Designing an antibody against a RelE/ParE family toxin

The target is a bacterial type II toxin-antitoxin system toxin of the RelE/ParE family: MRYDVILRAKARDEAVEAARYIAEHASLEAALRWYEGFEDTVGALSTMPARFSLARENGAVAGCELRQVIFKSHRVIFTICARQVHILHIRHVARAVLEGGDLEL

The starting antibody Fv, numbered sequentially along each chain, is: VH: QVQLVESGGGSVQPGRSLRLSCEASGFTLSRGLIHWVRQPPGKGLEWVSSIYGGLRSIAYADSVKGRFTISRDNARNSLYLQMNSLRLEDTAFYYCAKATFRDRGEDPTRVYWGQGTLVTVSS VL: QSVLTQPPSASGTPGQRVTISCSGSSSNIDRNSVYWYQQLPGTAPKLLIYRNSNRPSGVPDRFSGSRSGTSASLAISGLRSEDEADYYCAAFEGSGTLRDVFGTGTKVTVL

The predicted pose of the binder on its target:
């Protein structure tokens, strides 16, 4: 079974921000390598997305199951709805857990 | 098989416009870094412009900024270079090139070039 | 605006080793990886070396690259007649931009 993977606007902005941080603190090439790996990670969620662990934020919004996949030092937070995977947030692993009011559903 | 094909070159007078196209097959242009690079006949390579779709970033060489515009049509899997206010010094072969960057794996970095299309600006 | 400086020519006889220098600055070669391209007569450039010293599949191991500080070098060992070509180094300029800079080019002649 294949799912449509939807990168929501907030998640896209957070991924761009992560890439820009890497470019500033390491190199542009490192940022581009990271971003291509991020895109591959997101693309892989089109198959068997439920194989990944529940996120720590799971339960913060009733009726919404939140899962995550780790890519490098970042958590890719997503939810599965019907035949779609919605990418909601990209957060550095050192950052605090999102609260329900901070989640963009 | 990955392929890039440039088109739209030709002869024009100074001050006129041309639009170059770069059509990709075997991969999509919606991702990755894509360049326009030019080479005056018998001379070296000169970077013109780049676009990275995922990061919404575009850059231009100072010599073409304000006159050239890079754009992408994902539906046609094509890249364009709109060249306005052409000058004699814009005469060159124009190549499109796509770079991919991988963090790991068997083919971590690749750069694919098209065959080039000639632009001649003369009176 | 910046340019990477290469010698305009280099030559050797078959079997010899030829080296090509690429001189840049703290804003390009020192902070960003160096790429090398081979351009055979009448053809488009081809990627020869990426990330300073790595070869794509299909590039013979007689081509090698290195970087030190603001300079880079391409070496061709066991020179062959098919190596007669123009060679260009390239790197990103600065940080956080997509600006690229090419070297001035080196014509390698096999004597």
């Amino acid at each position: 079974m294949r799912y449509d993977v939807i990168l929501r606007a907030k998640a896209r902005d957070e991924a761009v921000e992560a890439a820009r941080y890497i470019a500033e603190h390491a190199s542009l090439e490192a940022a581009l390598r990271w971003y291509e790996g991020f895109e591959d990670t997101v693309g892989a969620l089109s198959t068997m997305p439920a194989r990944f662990s529940l996120a720590r934020e799971n339960g913060a919004v009733a009726g919404c199951e939140l899962r995550q996949v780790i890519f490098k030092s970042h958590r890719v937070i997503f939810t599965i709805c019907a035949r779609q995977v919605h990418i909601l947030h990209i957060r550095h692993v050192a950052r605090a857990v999102l609260e329900g009011g901070d989640l963009e559903l | 098989q990955v392929q890039l094909v440039e088109s739209g070159g030709g002869s024009v007078q100074p001050g006129r416009s041309l639009r170059l196209s770069c059509e990709a097959s075997g991969f999509t242009l919606s991702r990755g870094l894509i360049h326009w690079v030019r080479q005056p006949p018998g001379k070296g390579l000169e970077w013109v412009s780049s676009i990275y779709g995922g990061l919404r970033s575009i850059a231009y060489a100072d010599s073409v900024k304000g006159r050239f515009t890079i754009s992408r049509d994902n539906a046609r899997n094509s890249l364009y270079l709109q060249m306005n206010s052409l000058r004699l010094e814009d005469t060159a072969f124009y190549y499109c090139a796509k770079a991919t960057f991988r963090d790991r794996g068997e083919d971590p970095t690749r750069v694919y070039w098209g065959q080039g299309t000639l632009v001649t600006v003369s009176s | 605006q910046s340019v990477l400086t290469q010698p305009p020519s280099a030559s050797g006889t078959p079997g010899q080793r030829v080296t090509i220098s690429c001189s840049g600055s703290s804003s390009n070669i020192d902070r960003n990886s160096v790429y090398w391209y081979q351009q055979l007569p009448g053809t488009a450039p081809k990627l020869l070396i990426y990330r300073n010293s790595n070869r794509p599949s299909g590039v013979p191991d007689r081509f090698s690259g290195s970087r030190s500080g603001t300079s880079a070098s391409l070496a061709i060992s066991g020179l062959r007649s098919e190596d007669e070509a123009d060679y260009y180094c390239a790197a990103f300029e600065g940080s956080g931009t997509l600006r690229d800079v090419f070297g001035t080019g080196t014509k390698v002649t096999v004597l």

All structures and binding outcomes here come from computation, not experiment.

The first design combines heavy-chain F101D and D103G, both in CDR-H3, and ranks far worse than the start. Originally, F101 rests against target E29, L32 and R33 and hydrogen-bonds through its backbone to E36, while D103 forms a salt bridge with target K72. The variant cannot be placed reliably on the target. Losing the ring or the salt bridge could be responsible, so the start remains the parent.

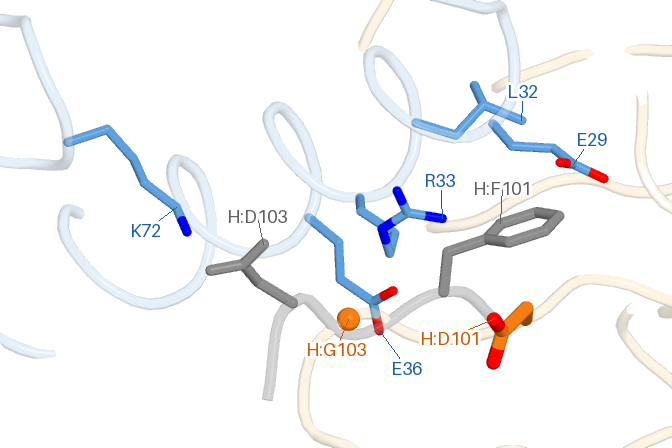
Heavy-chain F101D and D103G near target E29, L32, R33, E36 and K72, with old side chains gray, new ones orange and target residues blue. Dashes in these pictures mark polar contacts in a single prediction; some don't hold up in repeat predictions, and the text doesn't count them.

With light-chain F92M, in CDR-L3, the modelled interface deteriorates. Methionine lies against target L28 and L32, just as phenylalanine does. Since the partners are unchanged, the difference may be shape: a flat, rigid ring probably covers these leucines better than a flexible chain. F92 stays.

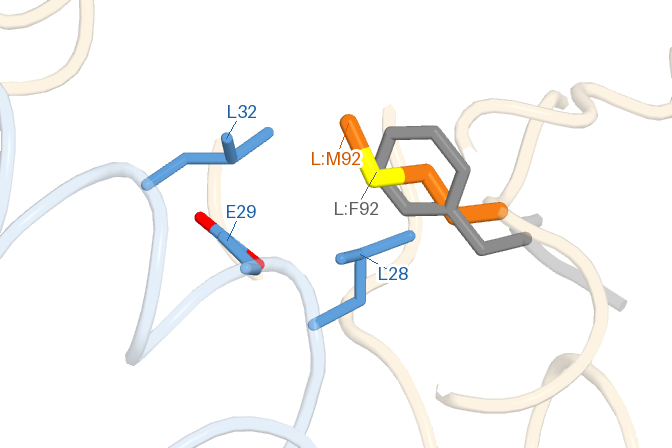
Light-chain F92M beside target L28, E29 and L32.

Light-chain D100T, also in CDR-L3, ranks better. Neither side chain holds a steady contact with the target, and light-chain L98 even loses its packing on target L28, so the contacts do not explain the gain. Removing a negative charge may help against a site rich in acidic residues, or the loop may settle differently. This design becomes the parent.

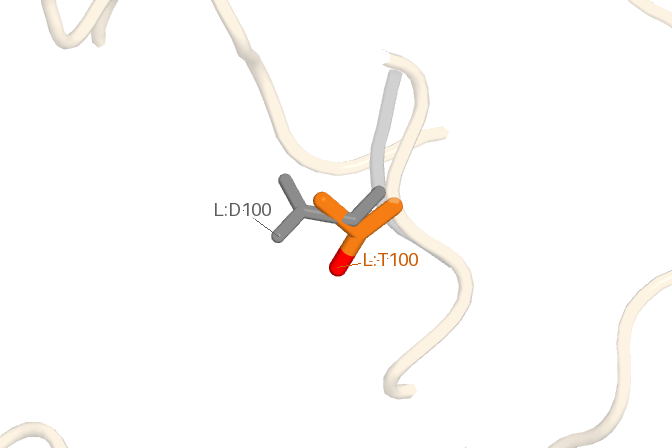
Light-chain D100T, with no target residue close enough to show.

Heavy-chain F101E ranks worse than this parent. Glutamate only grazes target R33 and E36, giving up the ring's packing and the backbone hydrogen bond. Heavy-chain R31 gains a salt bridge to target E36, and heavy-chain Y52 trades its packing on target Y35 for a hydrogen bond to the backbone of L32, but these evidently do not compensate. The nonpolar packing is probably what is missed, and an acid near target E29 and E36 may add repulsion. The parent is kept.

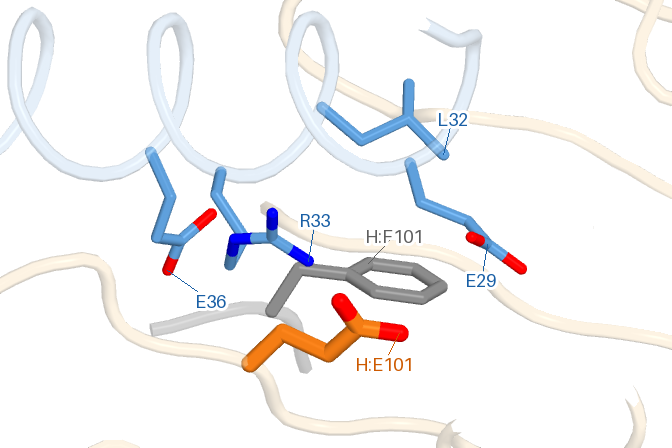
Heavy-chain F101E among target E29, L32, R33 and E36.

Next comes heavy-chain G32D, in CDR-H1, and the modelled interface deteriorates. Glycine just reaches target E36, whereas aspartate makes no lasting contact. Heavy-chain L55 picks up target A19 and light-chain L98 regains target L28, without rescuing the design. The position may have little room for a side chain, particularly an acidic one so near a glutamate. G32 is retained.

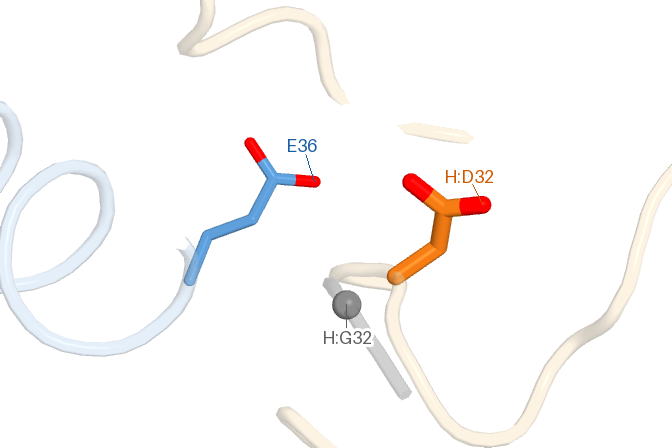
Heavy-chain G32D near target E36.

Pairing heavy-chain Y52R with light-chain F92L gives a design that ranks far worse. In the parent, Y52 of CDR-H2 lies on target L32 and Y35, and F92 on target L28 and L32. Without these rings, no dependable binding arrangement is predicted. A charged arginine and a smaller leucine plausibly cover this hydrophobic patch poorly, although their separate effects are unknown. Neither mutation is kept.

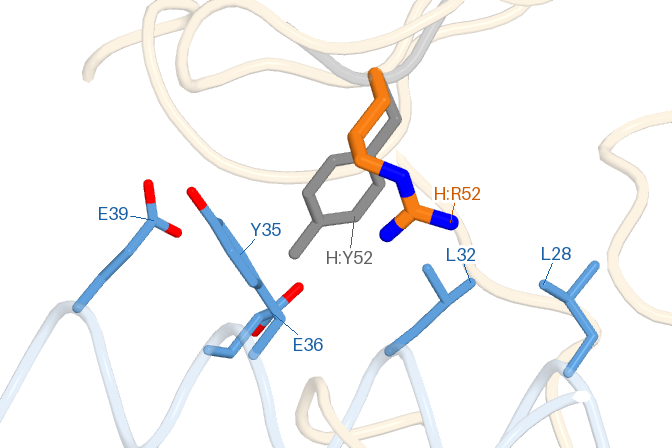
Heavy-chain Y52R, overlaid on the parent's pose, with target L28, L32, Y35, E36 and E39.

Heavy-chain F101L together with light-chain F92D ranks far worse as well. Both phenylalanines normally press on target L32, and the model finds no convincing placement once they are replaced. Leucine keeps the nonpolar character but not the ring, while aspartate would bring a charge against the target's leucines. The loss cannot be assigned to either alone, and the parent stands.

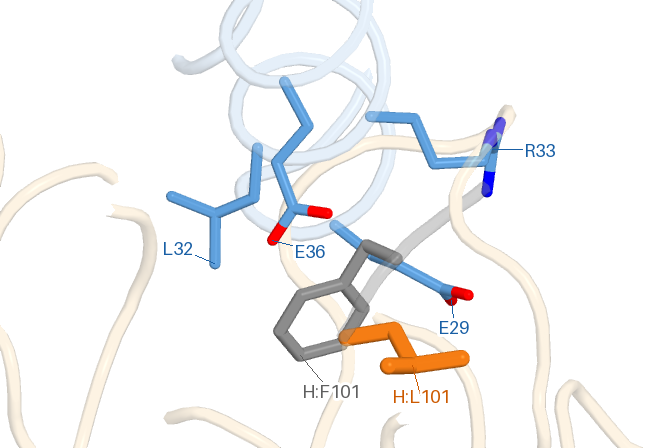
Heavy-chain F101L, overlaid on the parent's pose, with target E29, L32, R33 and E36.

Light-chain G96S, in CDR-L3, leaves the ranking essentially unchanged. Glycine brushes target A23 and L28, and serine has no consistent partner. Such marginal contacts seem to contribute little, and the mutation is not carried forward.

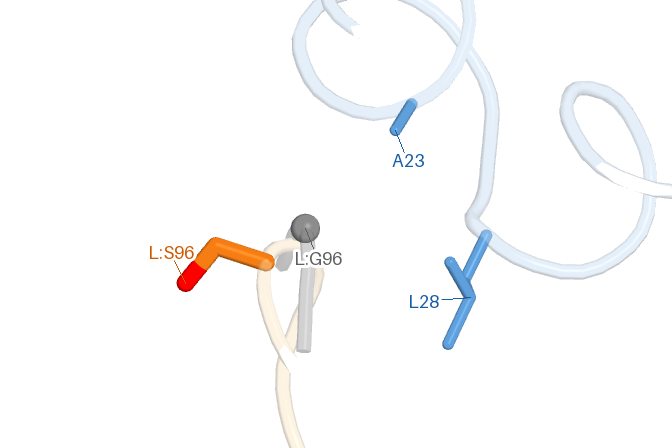
Light-chain G96S near target A23 and L28.

When heavy-chain T109V is combined with light-chain G96R, the modelled interface improves. Valine in CDR-H3 skims target E29, as threonine did. Arginine makes light contact with target E24, in place of glycine's with A23 and L28, and its positive charge may suit that acidic neighbour. The firmer gains lie elsewhere: heavy-chain D103 now packs on target R33, and light-chain R31 hydrogen-bonds to the backbone of target A23. Neither mutation can be credited alone, and both enter the new parent.

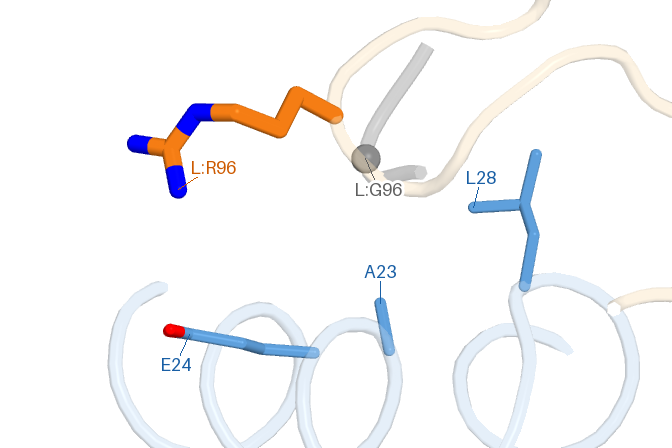
Light-chain G96R near target A23, E24 and L28.

A design with light-chain S33F, in CDR-L1, ranks about level with that parent. Serine hydrogen-bonds to target E29, while phenylalanine packs against the same residue. One kind of contact apparently substitutes for the other, and the parent keeps its serine.

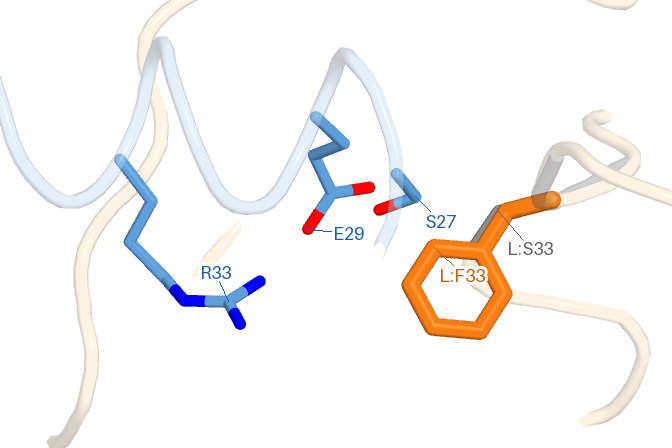
Light-chain S33F beside target S27, E29 and R33.

Heavy-chain F101Q with light-chain L98V ranks worse. Glutamine preserves the backbone hydrogen bond to target E36 but loses the packing on E29, L32 and R33. Valine faintly touches target L28, where leucine also reached L32. The mutations are not separated, but the result agrees with F101E and suggests that the ring matters even when the replacement is uncharged. Both are dropped.

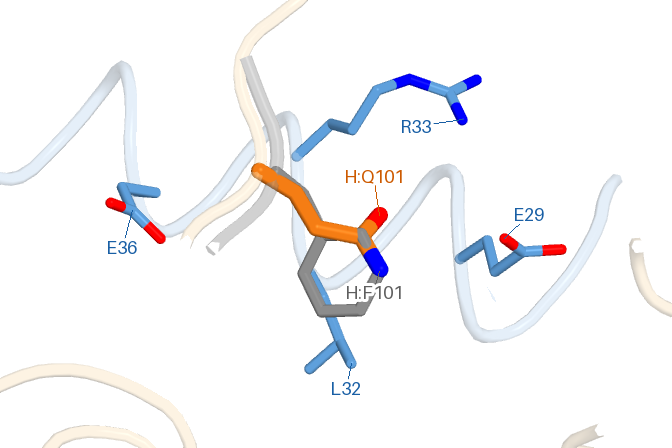
Heavy-chain F101Q among target E29, L32, R33 and E36.

Light-chain S33N makes no appreciable difference to the modelled interface. Asparagine takes over serine's hydrogen bond to target E29. Taken with S33F, this suggests a position tolerant of both size and polarity. The parent is unchanged.

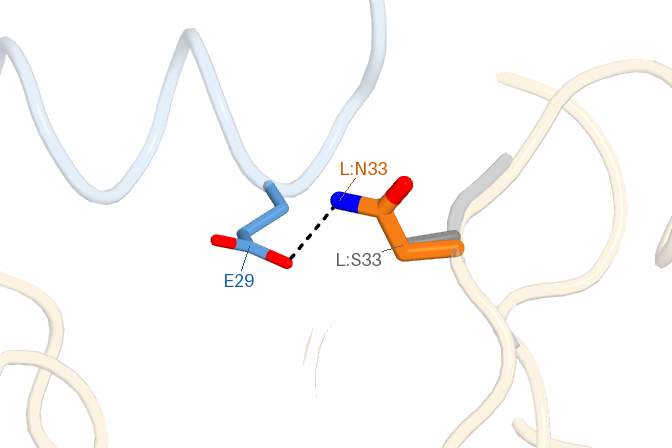
Light-chain S33N beside target E29.

Combining heavy-chain G32F and light-chain L98G produces a design that ranks far worse. Phenylalanine touches target E36 only lightly, as glycine did, while neighbouring heavy-chain R31 loses its hydrogen bond to the E36 backbone. At light-chain 98, glycine keeps only a faint contact with target L28 and none with L32. The bulky ring may disturb CDR-H1, which would fit G32D, but removing the leucine could also loosen CDR-L3. Neither is adopted.

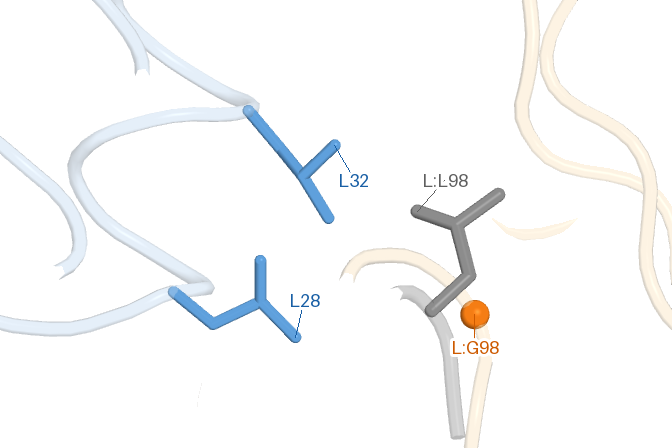
Light-chain L98G near target L28 and L32.

With heavy-chain I34L, in CDR-H1, the modelled interface improves. Neither isoleucine nor leucine steadily contacts the target, yet a hydrogen bond appears between light-chain S95 and target E24. The effect is presumably indirect, perhaps a change in internal packing that adjusts how the loops sit. This design becomes the parent.

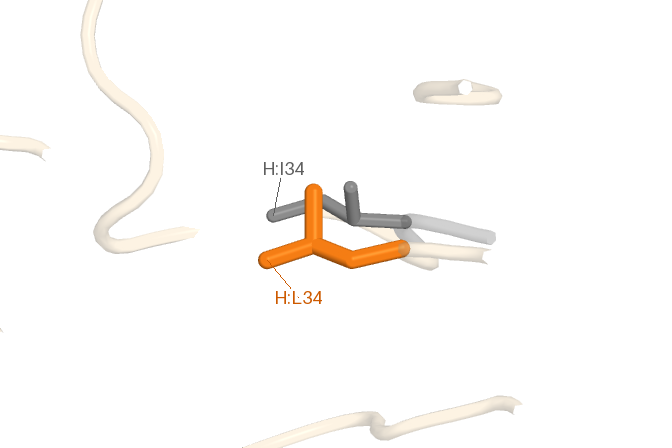
Heavy-chain I34L, with no target residue near enough to draw.

Heavy-chain L55Q, in CDR-H2, ranks worse. Glutamine still lies against target V16 and Y35, as leucine does, but adjacent heavy-chain R56 stops packing on target R12. A polar amide probably suits this nonpolar surface less well, even where it fits. L55 stays.

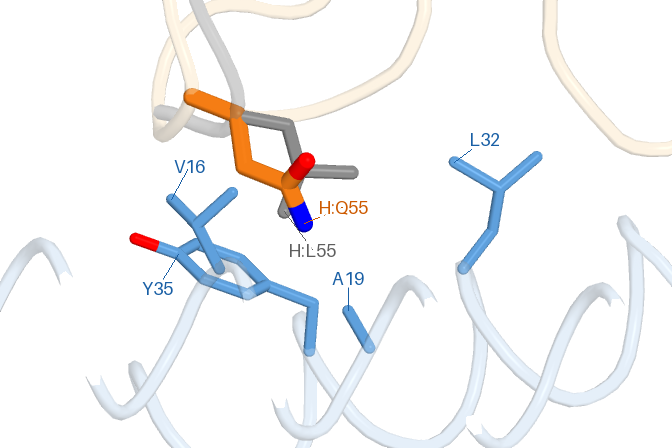
Heavy-chain L55Q among target V16, A19, L32 and Y35.

The best design overall therefore carries heavy-chain I34L and T109V with light-chain G96R and D100T. It ranks far better than the start, and its interface is predicted with confidence. Its sequence is: VH: QVQLVESGGGSVQPGRSLRLSCEASGFTLSRGLLHWVRQPPGKGLEWVSSIYGGLRSIAYADSVKGRFTISRDNARNSLYLQMNSLRLEDTAFYYCAKATFRDRGEDPVRVYWGQGTLVTVSS VL: QSVLTQPPSASGTPGQRVTISCSGSSSNIDRNSVYWYQQLPGTAPKLLIYRNSNRPSGVPDRFSGSRSGTSASLAISGLRSEDEADYYCAAFEGSRTLRTVFGTGTKVTVL

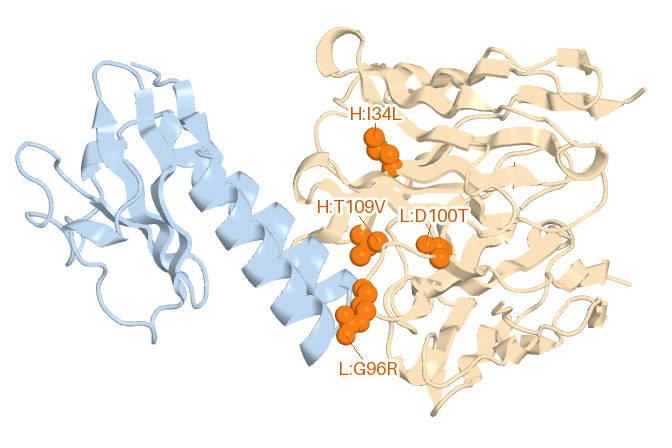
The final complex, with the target pale blue, the antibody pale orange and the mutated side chains as orange spheres.

Against this largely helical site, the predictions favor a hydrophobic, mostly aromatic centre. Heavy-chain F101 and Y52 and light-chain F92 converge on target L32 and extend to L28, R33 and Y35, while heavy-chain L55 covers target V16 and Y35. The evidence is clearest for keeping phenylalanine at heavy-chain 101 and light-chain 92 and leucine at heavy-chain 55, since Y52 is changed only alongside another mutation.

Around that centre, the favored design pairs complementary charges and polar groups. Heavy-chain R31 meets target E39 and D40, R102 meets target E36, R56 meets target D13, and D103 meets target R33 and K72. Light-chain Y35 and R51 engage target E29, and light-chain R31 and S95 reach the region of target A23 and E24. Most of these pairings are seen in the model without being tested by mutation.

The predictions argue against polar or charged replacements in the centre and against aspartate, and probably bulk, in place of heavy-chain G32. Light-chain 33 is permissive. The favored route is to preserve the central contacts and vary positions that touch the target weakly or not at all, which is where every retained mutation lies.